Interviewer: A leucine at the very tip of the C-terminal tail marks this site on ArsR, a bacterial regulatory protein. The binder is a nanobody.

The target sequence is: MLEALLGTKNRELTLQYLLVFNEGYAREIAKYFDVSLPSIQNQLQHFEANGLALSKMSGRTKVYFLNPRYAFLEELTALLVKARSYYKPELKEKFEMQRKRPRRVGKPL

The starting nanobody is: QLQLVESGGGLVQAGGSMRLSCAASRNIKYYTVGWHRQAPGKQRELVAKILVTDPTYADSVKGRFTISRDNTKNTVYLQMNSLKVEDTAVYYCAALKPGERYPYWGQGTQVTVSS

Computed backbone of the complex, before any changes:
Amino acid sequence: MLEALLGTKNRELTLQYLLVFNEGYAREIAKYFDVSLPSIQNQLQHFEANGLALSKMSGRTKVYFLNPRYAFLEELTALLVKARSYYKPELKEKFEMQRKRPRRVGKPL
Amino acid sequence: QLQLVESGGGLVQAGGSMRLSCAASRNIKYYTVGWHRQAPGKQRELVAKILVTDPTYADSVKGRFTISRDNTKNTVYLQMNSLKVEDTAVYYCAALKPGERYPYWGQGTQVTVSS
């Protein structure tokens, strides 16, 4: 939906994942959307380099999350929520609760 | 610091309805706000959450519960219909700002469904 603004579908999907699931690491995001790991790594590294995302280590895994101090985060949140309202049902389902993935130490909600 | 206050809990007969409210001390328009519940001897579980206008429900309550928000009152609601005895629990409101790691929690409100 936002390719004209964001450049690629994978960038949009990566932002949606971090918004809906609060955090993520490159391999789980790539697997979740069935896309190449390097593509997702490039998006996450770009976001971190430009202050849209932050990361922390959890064991050997670099975990990314949206930067709460990003100046346009509220506007971006609203835009991403609106964009999902136009997704085809198959893609919408990926952003609903309950999917199979390894548990890691994290926060409720 | 954000404060969340739940209200609306109490005793209700099975088949009945009840509406919970979660009042926030400031604007929560862009937060993910959710209701969790914990029955005696069980782990706390997500019931419903809403991200701006986008709700998500646990399978056990889908079709019976509705989450909604009124941003003019900084309040999120959980409308609970067709209540069952297994819905008996303490219900907690939680709110998470985009990008933050730790939600703010309310104190909880007791919901008891009698047969």

How do they meet?

Designer: Every structure and outcome here is computed, and none is backed by experiment. Numbering runs sequentially along each chain, without an antibody scheme. That terminal leucine, target L109, rests against binder T32, H36 and L96. In the binder's CDR2, L51 and V52 cover a helical surface around target V81, and D54 forms a salt bridge with target R84. CDR3 reaches target F65 and L73. We compare each mutant with the parent, meaning the best design so far.

Interviewer: Is the A95M mutant predicted to bind the target more strongly?

Designer: No, it is predicted to bind more weakly. Binder A95, in CDR3, only grazes target L109, and with methionine the nanobody has no reliable placement. The longer side chain probably lacks room, so alanine stays.

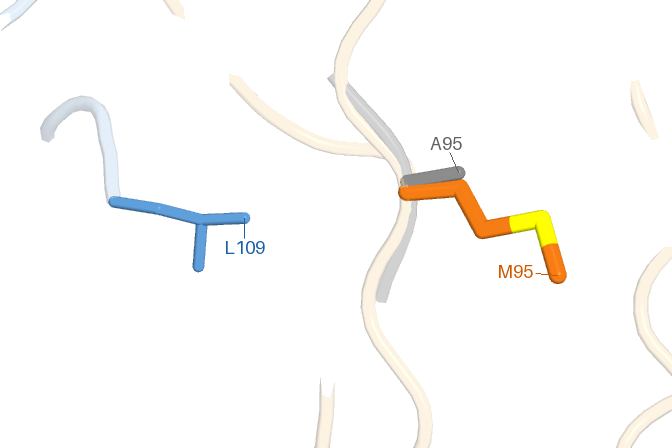
A95M beside target L109, with the old side chain gray, the new one orange and the target blue. These views use one predicted model apiece and draw its polar contacts as dashes; the text goes by what most predictions agree on, which may be fewer bonds.

Interviewer: Does V52L disrupt the binder's association with the target?

Designer: No, predicted association is promoted. Valine at this CDR2 position contacts only target V81, while leucine also covers T77 and A78. Its extra carbon seems to extend the hydrophobic contact along the helix. Elsewhere, binder L51 gains target T77, binder P98 gains target L19, and binder K49 hydrogen-bonds to the backbone of target L109. This mutant becomes the parent.

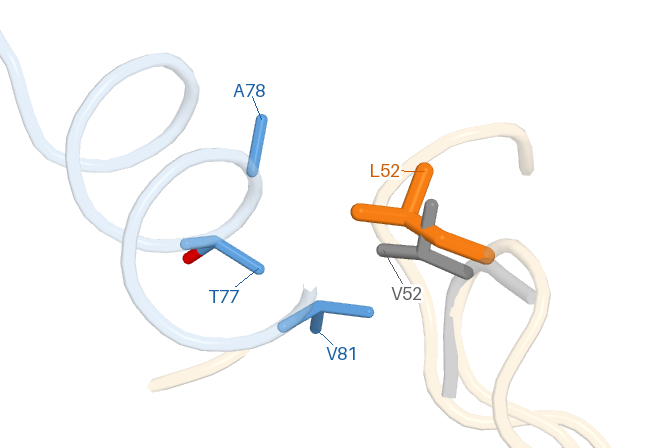
V52L with target T77, A78 and V81.

Interviewer: Would G99S disrupt binding to the target?

Designer: Yes, modelled binding is severely disrupted. Binder G99, in CDR3, lies lightly against target F65, L66 and P68, and the serine mutant finds no convincing pose. Glycine fits tight spaces and allows unusual backbone angles, and either property could matter here.

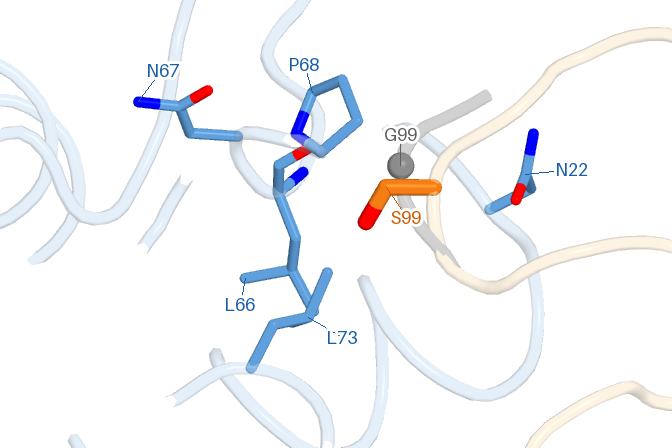
G99S near target L66, N67 and P68.

Interviewer: Rate G99Y as positive, negative, or null for affinity.

Designer: Negative, most likely, and by a large predicted margin. The light contact of glycine gives way to a complex that cannot be placed with confidence. If this spot cannot accommodate serine, an aromatic ring is unlikely to fit. The parent keeps glycine.

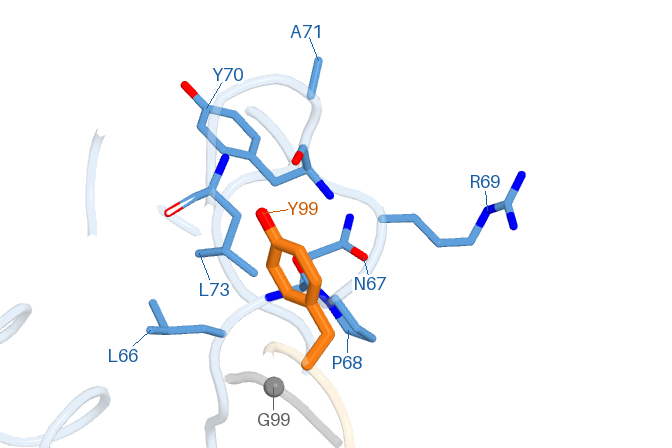
G99Y laid onto the parent's pose, near target L66, P68, Y70 and L73.

Interviewer: Is G34T+T56N predicted to bind more strongly?

Designer: Yes, it appears stronger in the prediction. In the parent's CDR2, T56 just brushes target F95 and E96, whereas asparagine settles against E96 and M97. In CDR1, position 34 gives up a faint contact with target L109, and binder H36 and K49 lose their hold on that leucine too. The contacts suggest that asparagine helps, but neither mutation is tested alone. Both enter the parent.

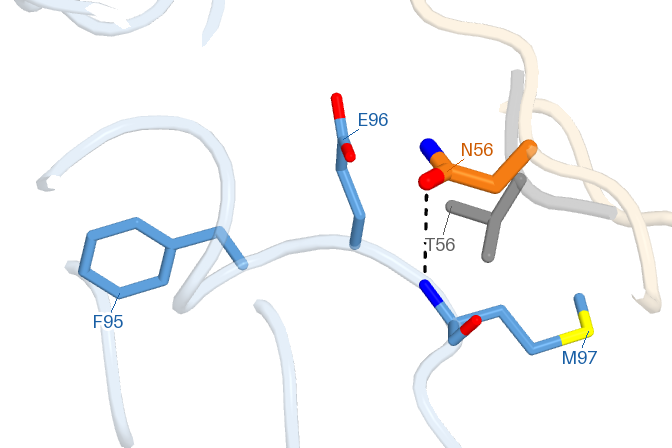
T56N with target F95, E96 and M97.

Interviewer: Does Y30S+L52F disrupt association with the target?

Designer: Yes, computed association is badly disrupted. Binder Y30, in CDR1, normally leans on target E74, and binder L52 lies along the same helix at T77, A78 and V81. The mutant has no dependable pose. Serine may cover too little surface, or phenylalanine may be too bulky, and the pair cannot tell us which.

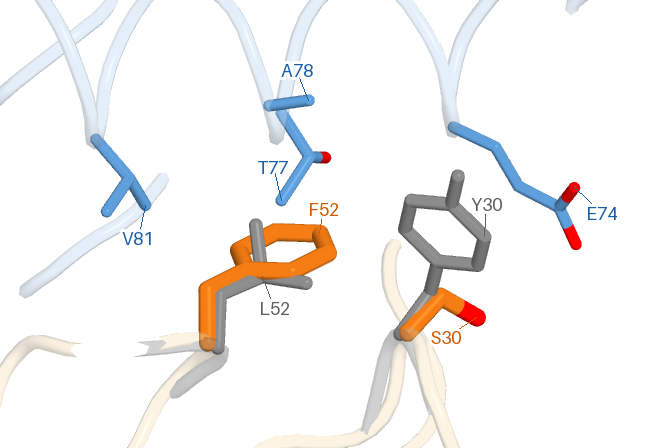
Y30S+L52F laid onto the parent's pose, with target E74, T77, A78 and V81.

Interviewer: Would D54Y disrupt binding?

Designer: Yes, predicted binding falls sharply. Binder D54 pairs its negative charge with target R84. Tyrosine trades that salt bridge for contact with target V81, and binder P98 loses target L19. Extra nonpolar surface appears to be a poor substitute for the charge pair, so aspartate stays.

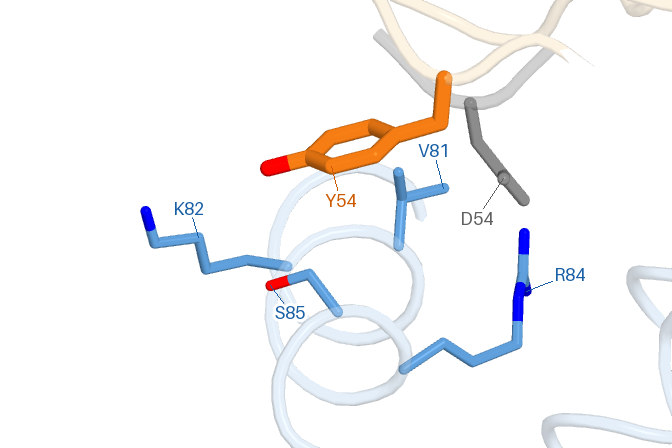
D54Y near target V81 and R84.

Interviewer: Is E100D positive, negative, or null for affinity?

Designer: Null, most likely, as the predictions are about level. This CDR3 residue only skims target P68 as either glutamate or aspartate. Shortening it preserves the charge and seems to sacrifice little. The parent retains E100.

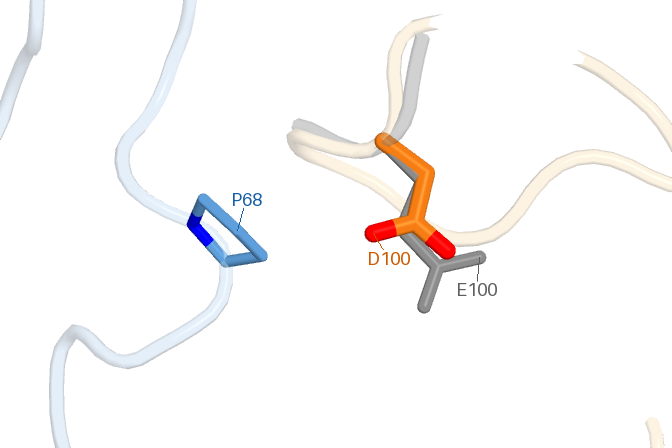
E100D beside target P68.

Interviewer: Is I28V+T34G+T53D predicted to bind more strongly?

Designer: Yes, stronger binding is expected. In CDR1, position 28 makes no lasting target contact either way, and restoring G34 brings back a slight touch on target L109. In CDR2, position 53 stays at the fringe of target V81. The gains lie elsewhere, in the framework: binder L46 reaches target L109, and binder D59 forms a salt bridge with target R99. The mutated residues' own contacts don't explain the improvement. All three mutations carry forward.

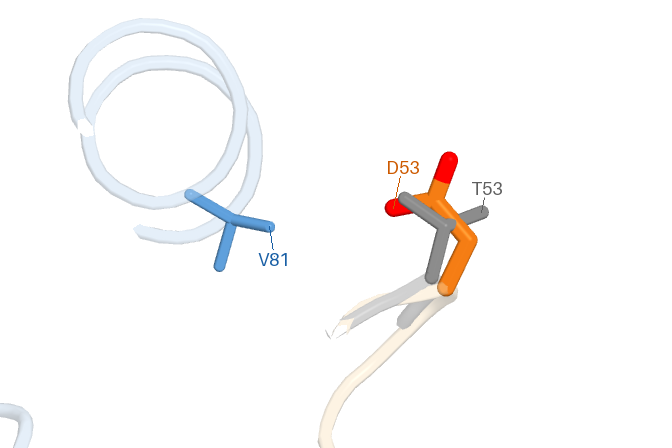
T53D beside target V81.

Interviewer: Does L51F disrupt the binder's association?

Designer: Yes, it is heavily disrupted in the model. Binder L51 sits among target L19, T77 and V81. Phenylalanine keeps L19 but otherwise meets target V20 and M97, and the pose shifts. Binder Y30 gains target A78 and binder K97 bonds to the backbone of target P68, but binder L46 loses target M97 and L109, and binder L52 loses target T77. The rigid ring apparently fits only by displacing useful contacts. Leucine stays.

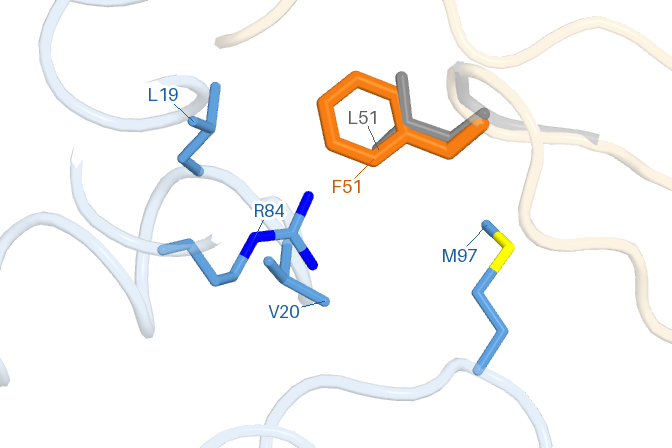
L51F with the parent laid onto the new pose, showing target L19, V20, R84 and M97.

Interviewer: Would D53G+G99L disrupt binding to the target?

Designer: Yes, a large loss is predicted. In the parent, D53 is marginal to target V81 and G99 grazes target F65, L66 and P68. The mutant yields no trustworthy arrangement. The earlier glycine replacements make G99L the likelier cause, though D53G could contribute.

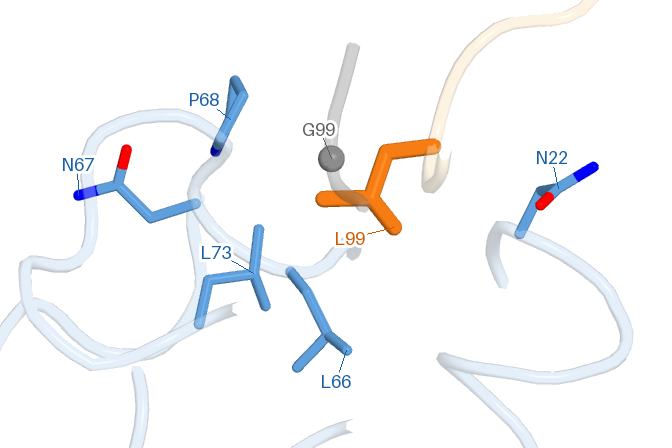
G99L near target N22, L66, P68 and L73.

Interviewer: Rate T32F+L52R for affinity: positive, negative, or null?

Designer: Strongly negative, the prediction suggests. Binder T32, in CDR1, contacts target L109, while phenylalanine meets target L19 instead. Arginine at 52 still spans target T77, A78 and V81, but brings a charge to a largely nonpolar patch. Binder K97 gains a hydrogen bond to the backbone of target P68, yet binder L96 and P98 lose target N22 and L73, respectively. Either mutation could be responsible, and neither is kept.

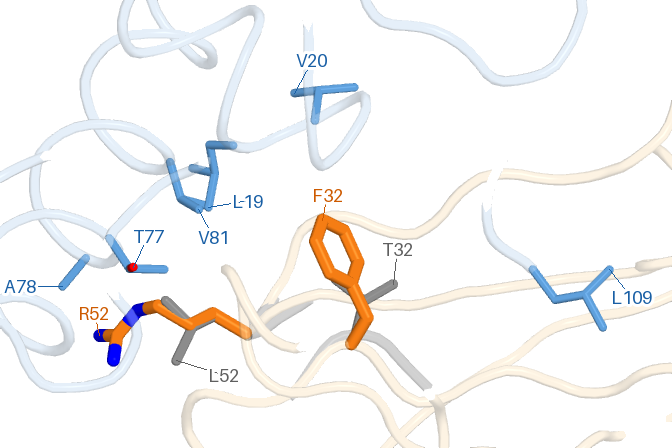
T32F+L52R with target L19, T77, A78, V81 and L109.

Interviewer: Is L51P+R101K predicted to bind more strongly?

Designer: No, it is predicted to bind far more weakly, with no credible pose. Proline may distort CDR2 while removing the leucine that covers target L19, T77 and V81. Binder R101, in CDR3, rests on target F65 and makes a backbone hydrogen bond to target K107. Lysine keeps the charge but lacks arginine's flat end, which can lie against a ring. The two effects cannot be separated.

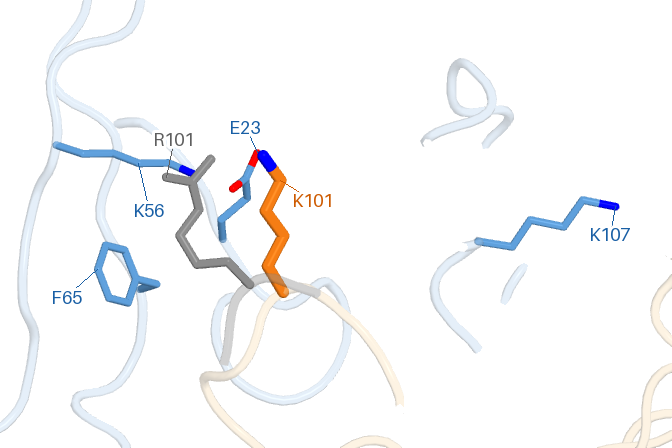
R101K among target E23, K56, F65 and K107.

Interviewer: Does G99S disrupt association when made in the current parent?

Designer: Yes, predicted association is again greatly weakened. This time there is a pose to inspect. Serine presses on target L66 and P68, which glycine only brushes, while binder P98 loses target L73 and binder R101 loses target F65. I infer that even a small side chain here pushes its CDR3 neighbours out of place.

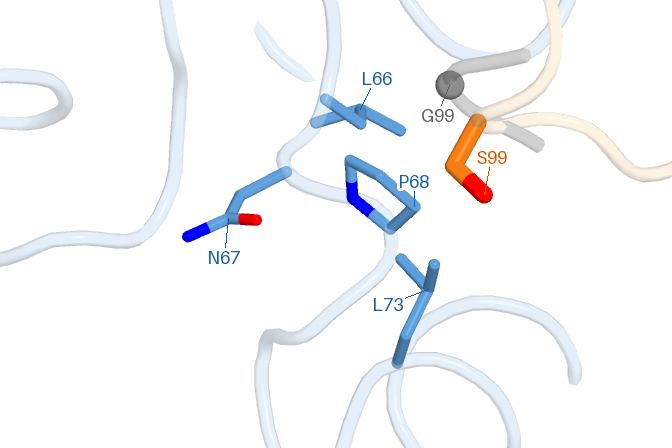
G99S with target L66, N67, P68 and L73.

Interviewer: Would N56T+G99S+R101E disrupt binding?

Designer: Yes, computed binding drops steeply, and no reliable complex emerges. Binder R101 sits near the positive charges of target K56 and K107, so glutamate might seem a good match. But it replaces the arginine lying on target F65, and N56T alters the residue against target E96 and M97. Since G99S is very damaging alone, this mutant says little about the charge reversal.

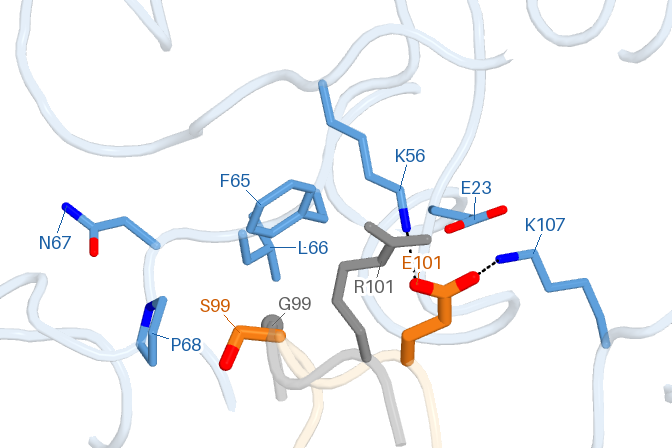
G99S+R101E near target K56, F65, P68 and K107.

Interviewer: How does N56D+E100G rate for affinity?

Designer: Most likely null, going by the prediction. Aspartate at 56 stays against target E96 and M97 and adds a hydrogen bond to the M97 backbone. Glycine at 100 gives up the contact that glutamate makes with target P68 in this parent. Binder L46, D59 and P98 also lose target L109, R99 and L19, respectively. Gains and losses may cancel, and the parent is unchanged.

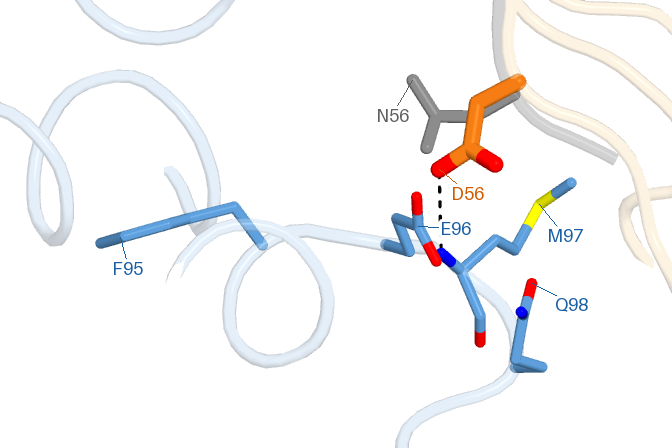
N56D with target F95, E96, M97 and Q98.

Interviewer: Is Y57M+A58L+L96Y predicted to bind more strongly?

Designer: No, its modelled binding is weaker. In CDR2, position 57 remains at the edge of target M97, while leucine at 58 makes fuller contact with it than alanine does. In CDR3, tyrosine at 96 keeps target N22 and L109 and adds P108. However, the salt bridge from binder D59 to target R99 disappears. That may contribute, although the previous mutant loses it without a clear penalty, so the contacts explain this only partly.

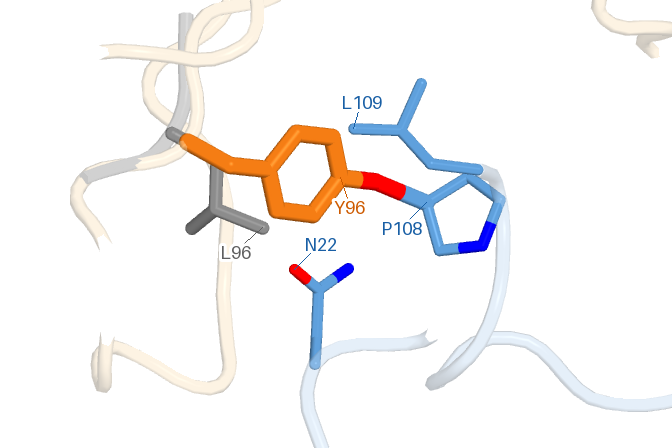
L96Y with target N22, P108 and L109.

Interviewer: Does A95N disrupt association with the target?

Designer: Yes, severe disruption is predicted. Alanine makes only glancing contact with target L109, yet asparagine leaves the binder without a settled pose. As with methionine, space may be short, and a polar amide could pay a further cost if buried without hydrogen-bond partners.

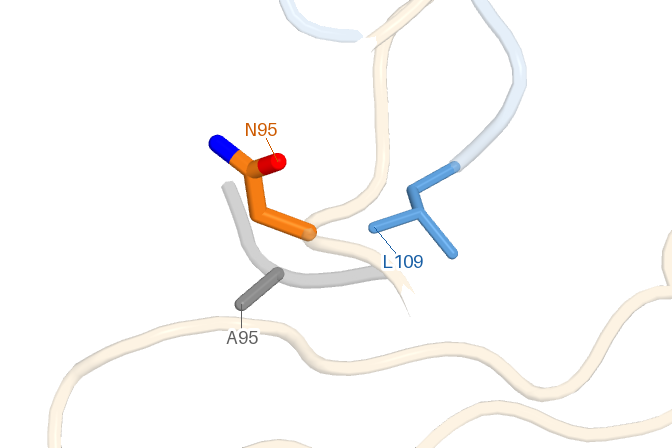
A95N laid onto the parent's pose, beside target L109.

Interviewer: Would D54M+N56K disrupt binding to the target?

Designer: Yes, binding is expected to be much weaker. Methionine at 54 exchanges the salt bridge to target R84 for contact with V81, as tyrosine does. Lysine at 56 leaves target M97, lies against E96 and Q98, and hydrogen-bonds to the E96 backbone. Binder L46 loses target L109, and binder D59 loses target R99. The result fits a need for the charge at 54, though lysine may share the blame.

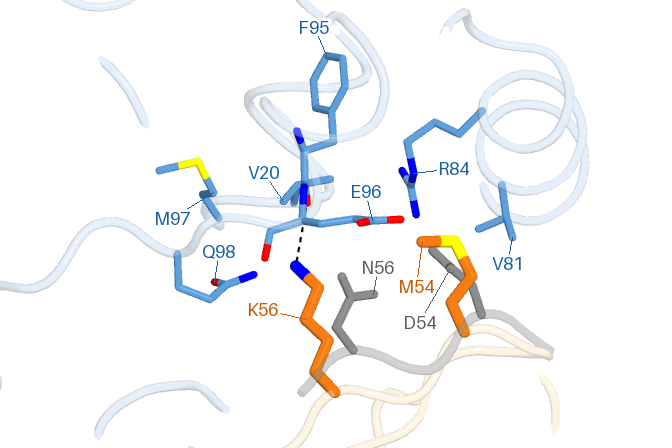
D54M+N56K with target V81, R84, E96, M97 and Q98.

Interviewer: Which design ranks best overall?

Designer: The one carrying I28V+V52L+T53D+T56N relative to the start, with position 34 back at glycine. Its predicted binding is far better than the starting nanobody's, and its interface is modelled with confidence.

Its sequence is: QLQLVESGGGLVQAGGSMRLSCAASRNVKYYTVGWHRQAPGKQRELVAKILLDDPNYADSVKGRFTISRDNTKNTVYLQMNSLKVEDTAVYYCAALKPGERYPYWGQGTQVTVSS

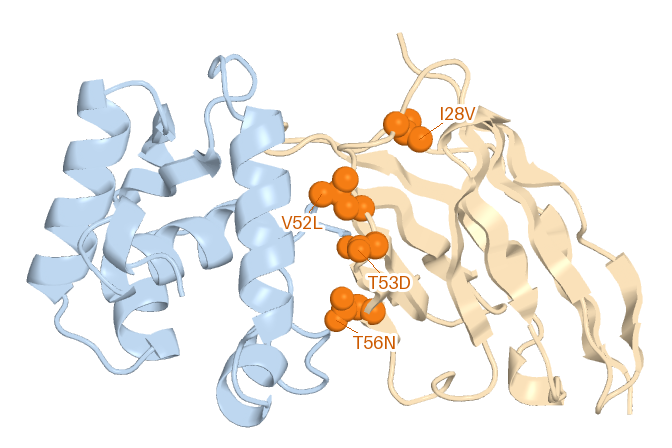
The whole final complex, with the target pale blue, the binder pale orange and the side chains of I28V+V52L+T53D+T56N as orange spheres.

Interviewer: What does this target want from a binder?

Designer: The predictions favor leucines at binder 51 and 52 to cover target L19, T77, A78 and V81, with aspartate at 54 to pair with target R84. Against target E96 and M97, asparagine at binder 56 suits, and aspartate appears tolerated, though both are seen only alongside other mutations.

In the best model, binder T32, H36, L46 and L96 surround target L109, while binder K49 bonds to its backbone. Binder Y30 meets target E74, binder D59 pairs with target R99, and binder P98 and R101 hold CDR3 against target L73 and F65.

The predictions also favor staying small where contact looks slight, with alanine at binder 95 and especially glycine at 99. They argue against enlarging either, putting phenylalanine at 51, or trading the charge at 54 for hydrophobic bulk. Phenylalanine and arginine at 52 are suspect too, although that evidence comes only from combined mutations.